# Mutating a minibinder against a phage gp6-like head-tail connector protein

The target is a phage gp6-like head-tail connector protein from Eubacteriales, possibly a single domain of it.

Target sequence: MEKLLENVKAELGITINDELIDKNITLKINAVKGYLENGGAKIDINNISGETLSCIAIGVNDLLNNKAGETKFSPAFNMLAMQICRR

Starting binder: SEAEREARRNEVGFLVVQAANAMERGGEEAAREVFRAAGLSEKLTDQLIEVARKVAEDPEMSDAEILALVEEVLRQN

Folding the sequences together gives this model.
Amino acid sequence: MEKLLENVKAELGITINDELIDKNITLKINAVKGYLENGGAKIDINNISGETLSCIAIGVNDLLNNKAGETKFSPAFNMLAMQICRR
Amino acid sequence: SEAEREARRNEVGFLVVQAANAMERGGEEAAREVFRAAGLSEKLTDQLIEVARKVAEDPEMSDAEILALVEEVLRQN
């Protein structure tokens, strides 16, 4: 998880090291990963492809930009999710 | 708008992929629950279940083909 968290933060340009921010991002990573697995994706957090990493990062960014009570993924996320789940 | 239609198409497209995966694991009822949990009507669920079945039966169906089937269902609703 630590490596995935660092890679997602790097994809999003987040350079701050803060326990609460990192916990929030980790919860969102786990939510996006579970959502992809519901579509049939098989994700090994110790060996993530660049495409899967990008999809997770976009999904996390989408969740970070949602207002309270909203869960809405961008068209870009949903398209990549389809591609990843259908491999 | 066109952007909103594309967003809805892609959203429902991924729901169909989730439903096809659920169908392979737990049959048609598992797939229907994917659509119901997303808040879709029973009428739309009935139509999308047929798309999900085609997707589950054809692992070589392209994303473009899936989205075309989804667009047709959405056009009817």

Every structure and binding outcome described here is computed, not measured.

## Step 1: F14D + E60D

F14D + E60D ranks far worse than the starting design, which remains the incumbent. Binder Phe14 lies against target Tyr35, Leu36, Ala81 and Met82, among others, while binder Glu60 only grazes target Arg86. The variant cannot be placed reliably. Burying a short, charged aspartate in that largely nonpolar patch is the likelier cause.

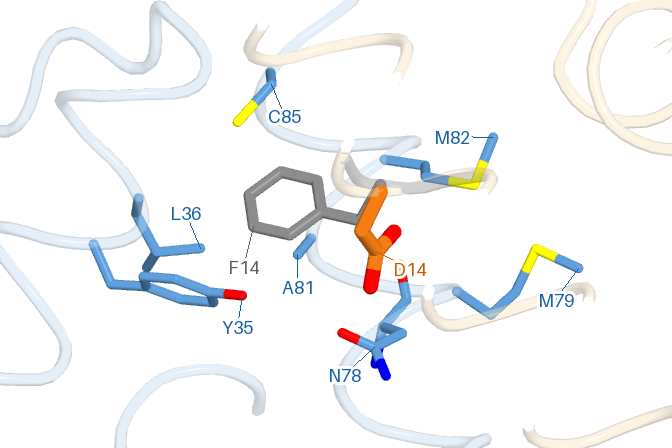
F14D overlaid on the earlier pose near target Tyr35, Ala81 and Met82, with the old side chain gray, the new one orange and target residues blue. In every panel, a dashed line is a polar contact in that particular model; the text follows the consensus of the predictions, so the two can differ.

## Step 2: D63Y + L67M

D63Y + L67M is strongly disfavored by the calculation. In the incumbent, both helix 4 residues touch target Met82, and Leu67 also reaches target Met79. No dependable binding mode emerges. The longer side chains may crowd these methionines, though their effects cannot be separated.

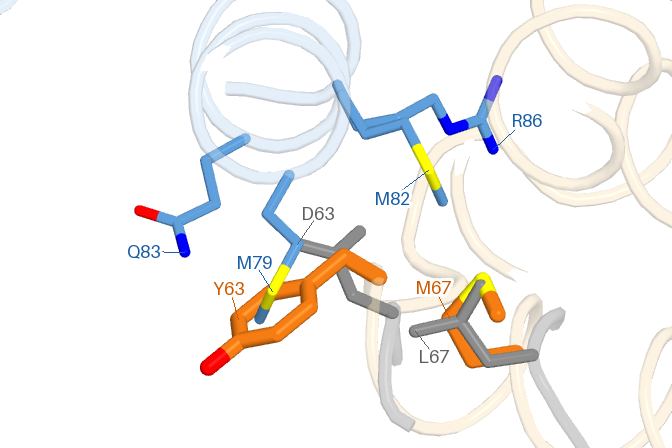
D63Y + L67M beside target Met79, Met82 and Gln83.

## Step 3: V17L + E60R

V17L + E60R ranks worse. Binder Leu17 keeps valine's contacts with target Met82 and Arg86, and position 60 stays peripheral. However, the backbone of binder Val55 loses its hydrogen bond to Arg86, perhaps because leucine nudges the surfaces apart.

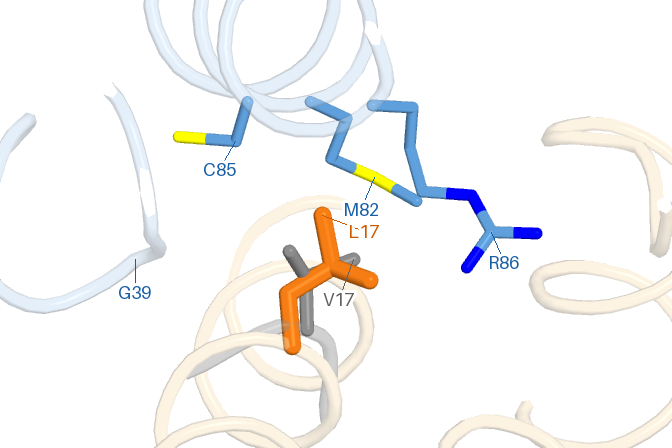
V17L next to target Met82, Cys85 and Arg86.

## Step 4: N21D + L67Q

With N21D + L67Q, the design is much less likely to bind, by the model, and its placement is uncertain. Binder Asn21 hydrogen-bonds to the backbone of target Asn38, and binder Leu67 covers target Met79 and Met82. Removing a hydrogen-bond donor or making a nonpolar contact polar could each be responsible.

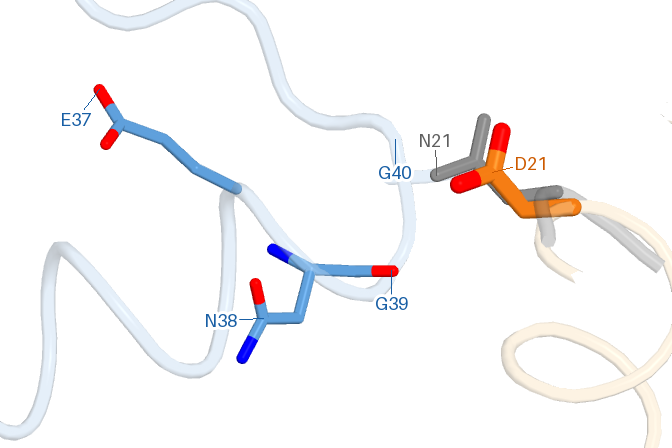
N21D near target Glu37, Asn38 and Gly39.

## Step 5: N10V + G13Y

N10V + G13Y is predicted to diminish binding sharply, leaving no credible complex. Valine's side chain cannot replace the hydrogen bond from binder Asn10 to the backbone of target Pro75. Binder Gly13 just brushes target Met82, so a tyrosine there may lack room.

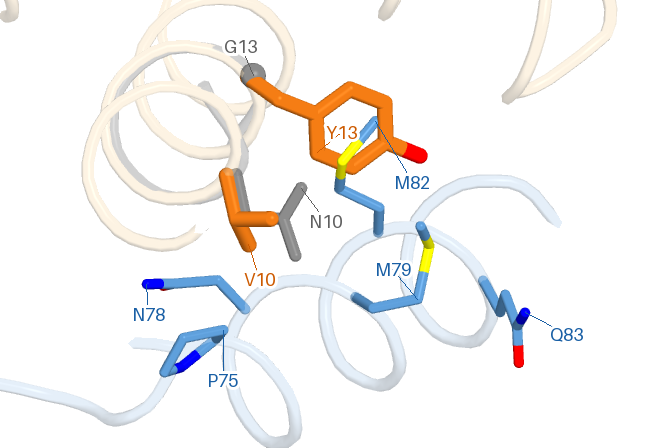
N10V + G13Y overlaid on the earlier pose near target Pro75, Met79 and Met82.

## Step 6: N10Y

N10Y ranks better and becomes the incumbent. Binder Tyr10 gives up the hydrogen bond to target Pro75 but rests against both Pro75 and Met79. The added nonpolar contact appears to outweigh the losses, which include the salt bridge from binder Glu11 to target Lys72.

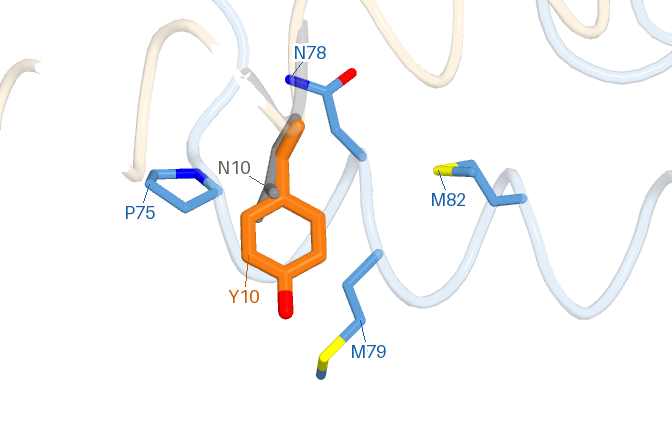
N10Y beside target Pro75 and Met79.

## Step 7: Y10V + N21H

Y10V + N21H ranks about level with the incumbent and is not kept. Binder Val10 touches target Asn78 and Met79, while binder His21 lies along target Asn38 to Gly40 without asparagine's hydrogen bond. Valine being tolerated here points toward G13Y as the trouble in step 5.

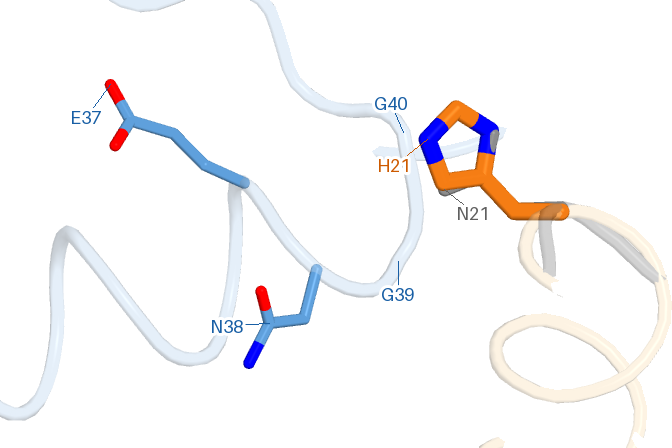
N21H along target Asn38, Gly39 and Gly40.

## Step 8: Y10N + D63T

Y10N + D63T is favored by the calculation and carried forward. Binder Asn10 regains its bond to target Pro75, and binder Thr63 contacts target Gln83 as well as Met82. The new incumbent differs from the start only by D63T, isolating that mutation's benefit. A small, uncharged side chain plausibly suits the methionine better than a carboxylate does.

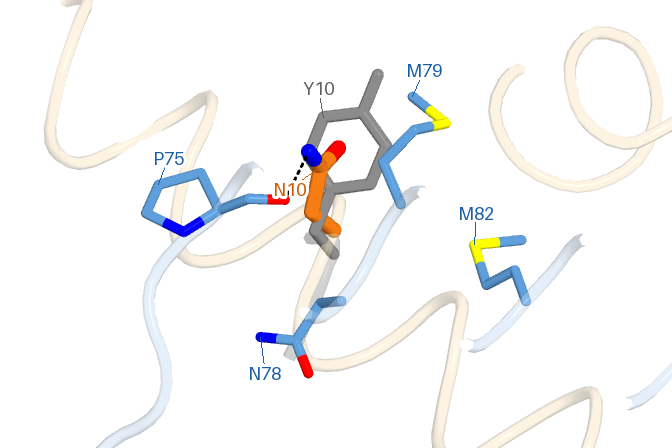
Y10N near target Pro75, Asn78 and Met79.

## Step 9: F14K + Q18M

F14K + Q18M is predicted to boost binding, and both mutations join the incumbent. Binder Lys14 loses phenylalanine's contacts with target Met82 and Cys85, but still lies along Tyr35, Asn78 and Ala81 and hydrogen-bonds to the first two. Unlike aspartate, lysine offers a long nonpolar stem before its charge. Binder Met18 settles onto target Tyr35 and Gly39, which glutamine only skims in the previous incumbent. Either mutation could drive the gain.

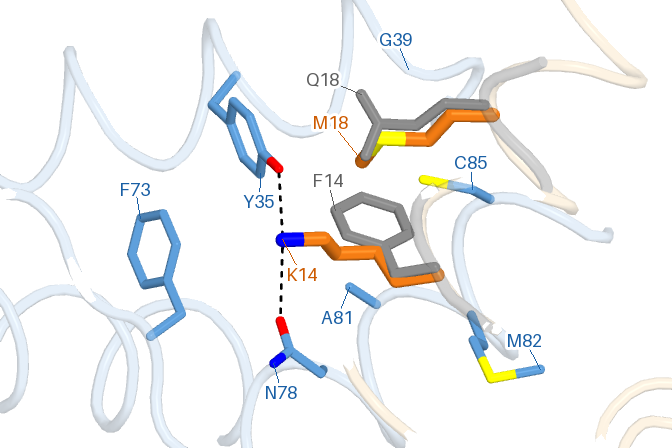
F14K + Q18M with target Tyr35, Gly39, Asn78 and Ala81.

## Step 10: V17M + L67K

V17M + L67K ranks far worse, with no trustworthy docked arrangement. Binder Val17 fits against target Met82, Cys85 and Arg86, where methionine may be too long. Binder Lys67 would also bring a charge to the target methionines that leucine covers.

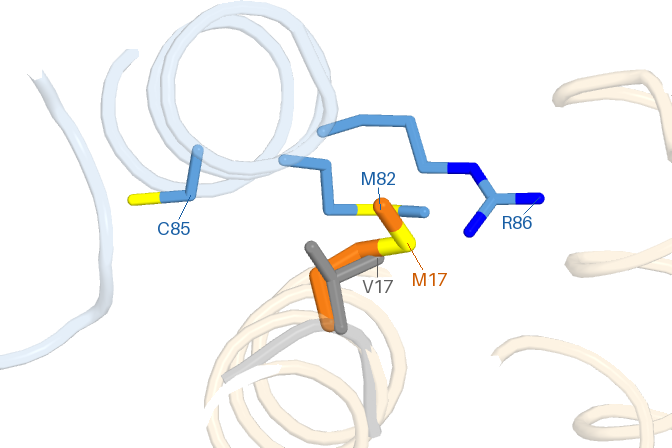
V17M overlaid on the earlier pose near target Met82, Cys85 and Arg86.

## Step 11: V17L + M18A

V17L + M18A makes the design less likely to bind, by the model. Binder Leu17 loses target Cys85, and binder Ala18 falls short of target Tyr35. Binder Lys14 trades its earlier hydrogen bonds for one to the Tyr35 backbone. Both variants carrying V17L have fallen behind, hinting that valine fits best.

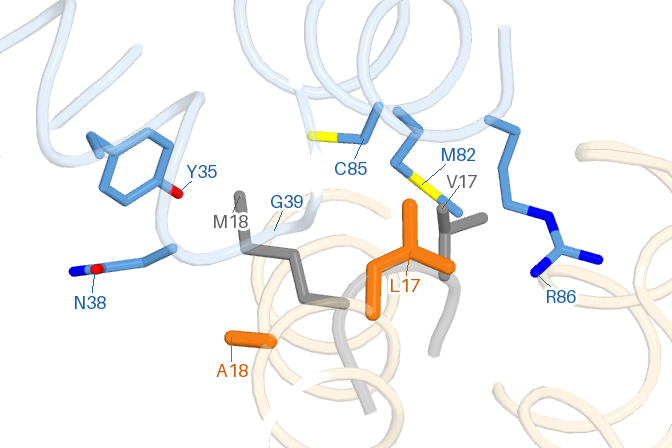
V17L + M18A near target Tyr35, Gly39, Met82 and Cys85.

## Step 12: M61L

M61L leaves predicted binding essentially unchanged, so the incumbent stands. This binder loop residue hydrogen-bonds to target Arg86 through its backbone in both designs, which probably explains why the swap matters little.

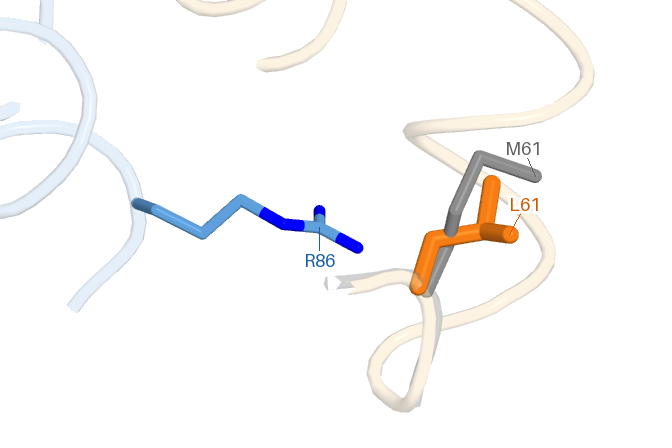
M61L beside target Arg86.

## Step 13: N21A + D58N

N21A + D58N is heavily disfavored by the calculation, and the binder finds no reliable position. Alanine cannot make the hydrogen bonds that binder Asn21 now forms with the backbone of target Gly39 and Cys85. Binder Asp58 holds target Arg86 through its backbone, though replacing its side chain could still unsettle the loop.

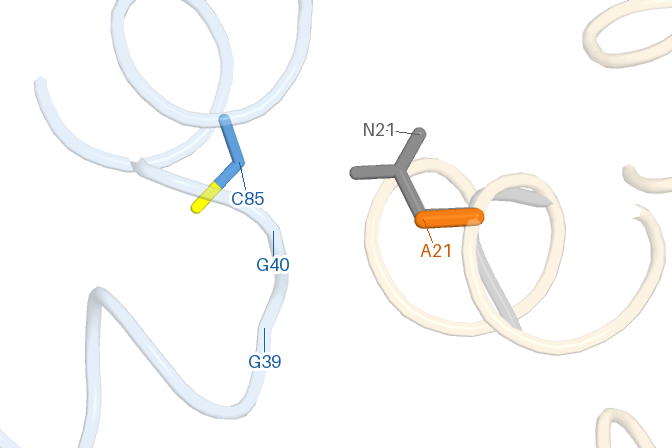
N21A overlaid on the earlier pose near target Gly39, Gly40 and Cys85.

## Step 14: E11D + V55L

E11D + V55L is predicted to diminish binding greatly. Binder position 11 hardly meets target Asn78 before or after. Binder positions 55 and 58 lose their backbone bonds to target Arg86, although Pro59 gains one, and binder Asn10 releases target Pro75. The larger leucine may distort the site that receives the arginine.

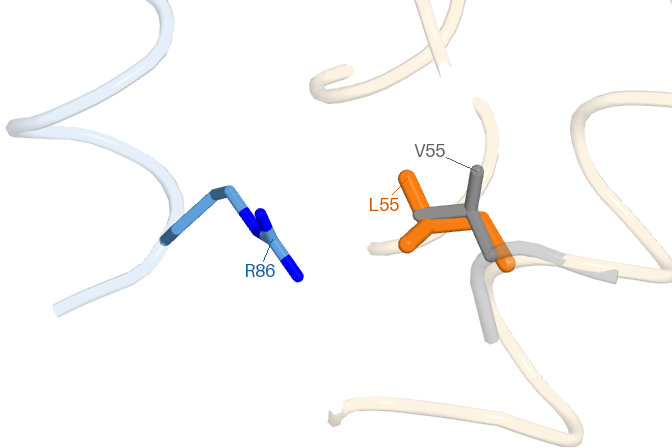
V55L beside target Arg86.

## Step 15: V55F + P59Y

V55F + P59Y ranks far worse and yields no convincing complex. Binder Val55 hydrogen-bonds to target Arg86, with binder Pro59 at the fringe of that contact. Adding aromatic rings and removing proline's rigidity may reshape the backbone there.

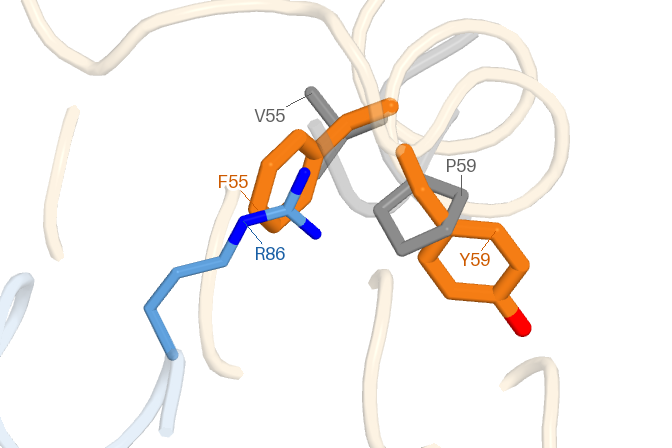
V55F + P59Y overlaid on the earlier pose near target Arg86.

## Step 16: I66Y

The I66Y variant is about as likely to bind as the incumbent, by the model, and is not adopted. Binder Tyr66 keeps isoleucine's contact with target Met82 but loses Arg86. Binder Val55 now leans on that arginine, possibly compensating.

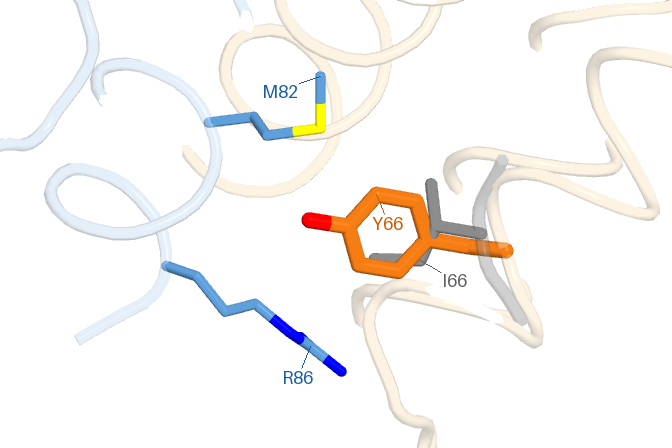
I66Y near target Met82 and Arg86.

## Step 17: P59L + I66L

P59L + I66L is disfavored by the calculation. Binder position 59 stays marginal, while Leu66 scarcely reaches target Met82 and Arg86, both of which isoleucine contacts. The bond from binder Val55 to Arg86 disappears again, suggesting a looser hold on the arginine.

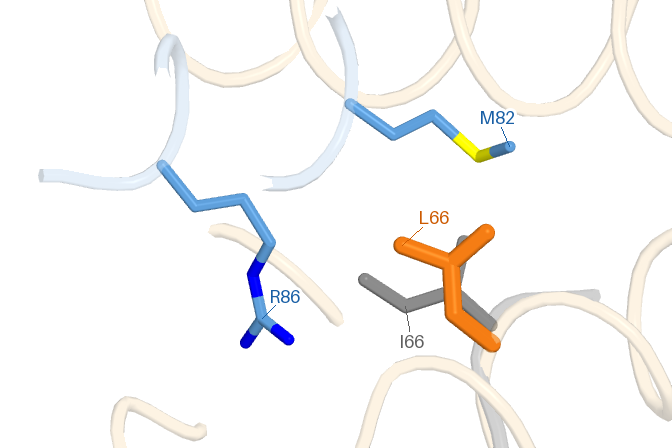
I66L near target Met82 and Arg86.

## Step 18: A7E + N21R

A7E + N21R ranks far worse. Binder Glu7 adds a salt bridge to target Lys72 that alanine cannot make. Binder Arg21, however, loses the bond to target Gly39 and sits near target Lys42, where repulsion between positive charges may outweigh that gain.

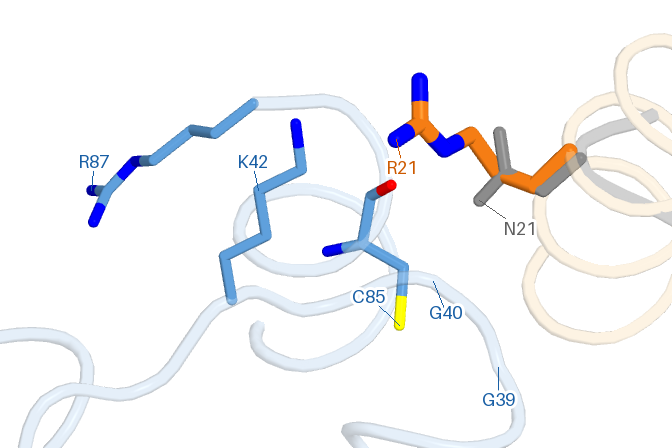
N21R near target Gly39, Lys42 and Cys85.

## Step 19: M18Q + T63I

M18Q + T63I leaves the design much less likely to bind, by the model, with no well-defined placement. The binder gives up the methionine lying on target Tyr35 and Gly39 and puts a bulkier residue by target Met82. Either could contribute, and the contacts do not explain the size of the drop.

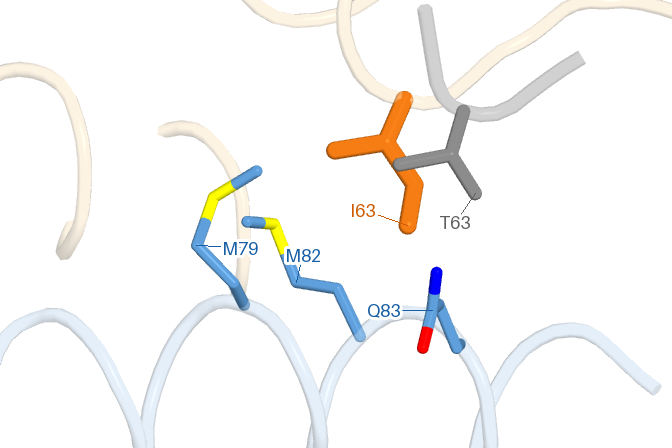
T63I beside target Met79, Met82 and Gln83.

## The final design and what the target wants

The best design is the incumbent from step 9. It carries F14K + Q18M + D63T, ranks far better than the start and has a confidently predicted interface.

Final binder: SEAEREARRNEVGKLVVMAANAMERGGEEAAREVFRAAGLSEKLTDQLIEVARKVAEDPEMSTAEILALVEEVLRQN

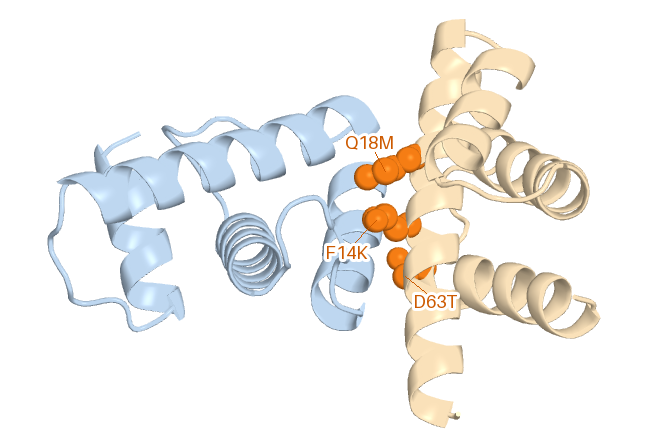
The final complex, with the target pale blue, the binder pale orange and the side chains of F14K + Q18M + D63T as orange spheres.

On binder helix 1, the predictions favor long side chains against target Tyr35, with Lys14 and Met18 the best pair tried. They also favor compact Val17 against target Met82 and Cys85, and neutral, polar Asn21 against the target backbone. Binder position 10 accepts several chemistries.

On binder helix 4, they favor small, uncharged Thr63 and nonpolar Leu67 over the patch formed by target Met79 and Met82, with isoleucine or tyrosine at 66. The backbones of binder Val55, Asp58 and Met61 hold target Arg86, and every variant seen to lose the Val55 bond ranks worse.

The predictions argue against aspartate at binder position 14, a charge at 21, polar residues at 67, and extra bulk at 13, 17, 55 or 63. These cautions all come from paired mutations, so each remains an inference.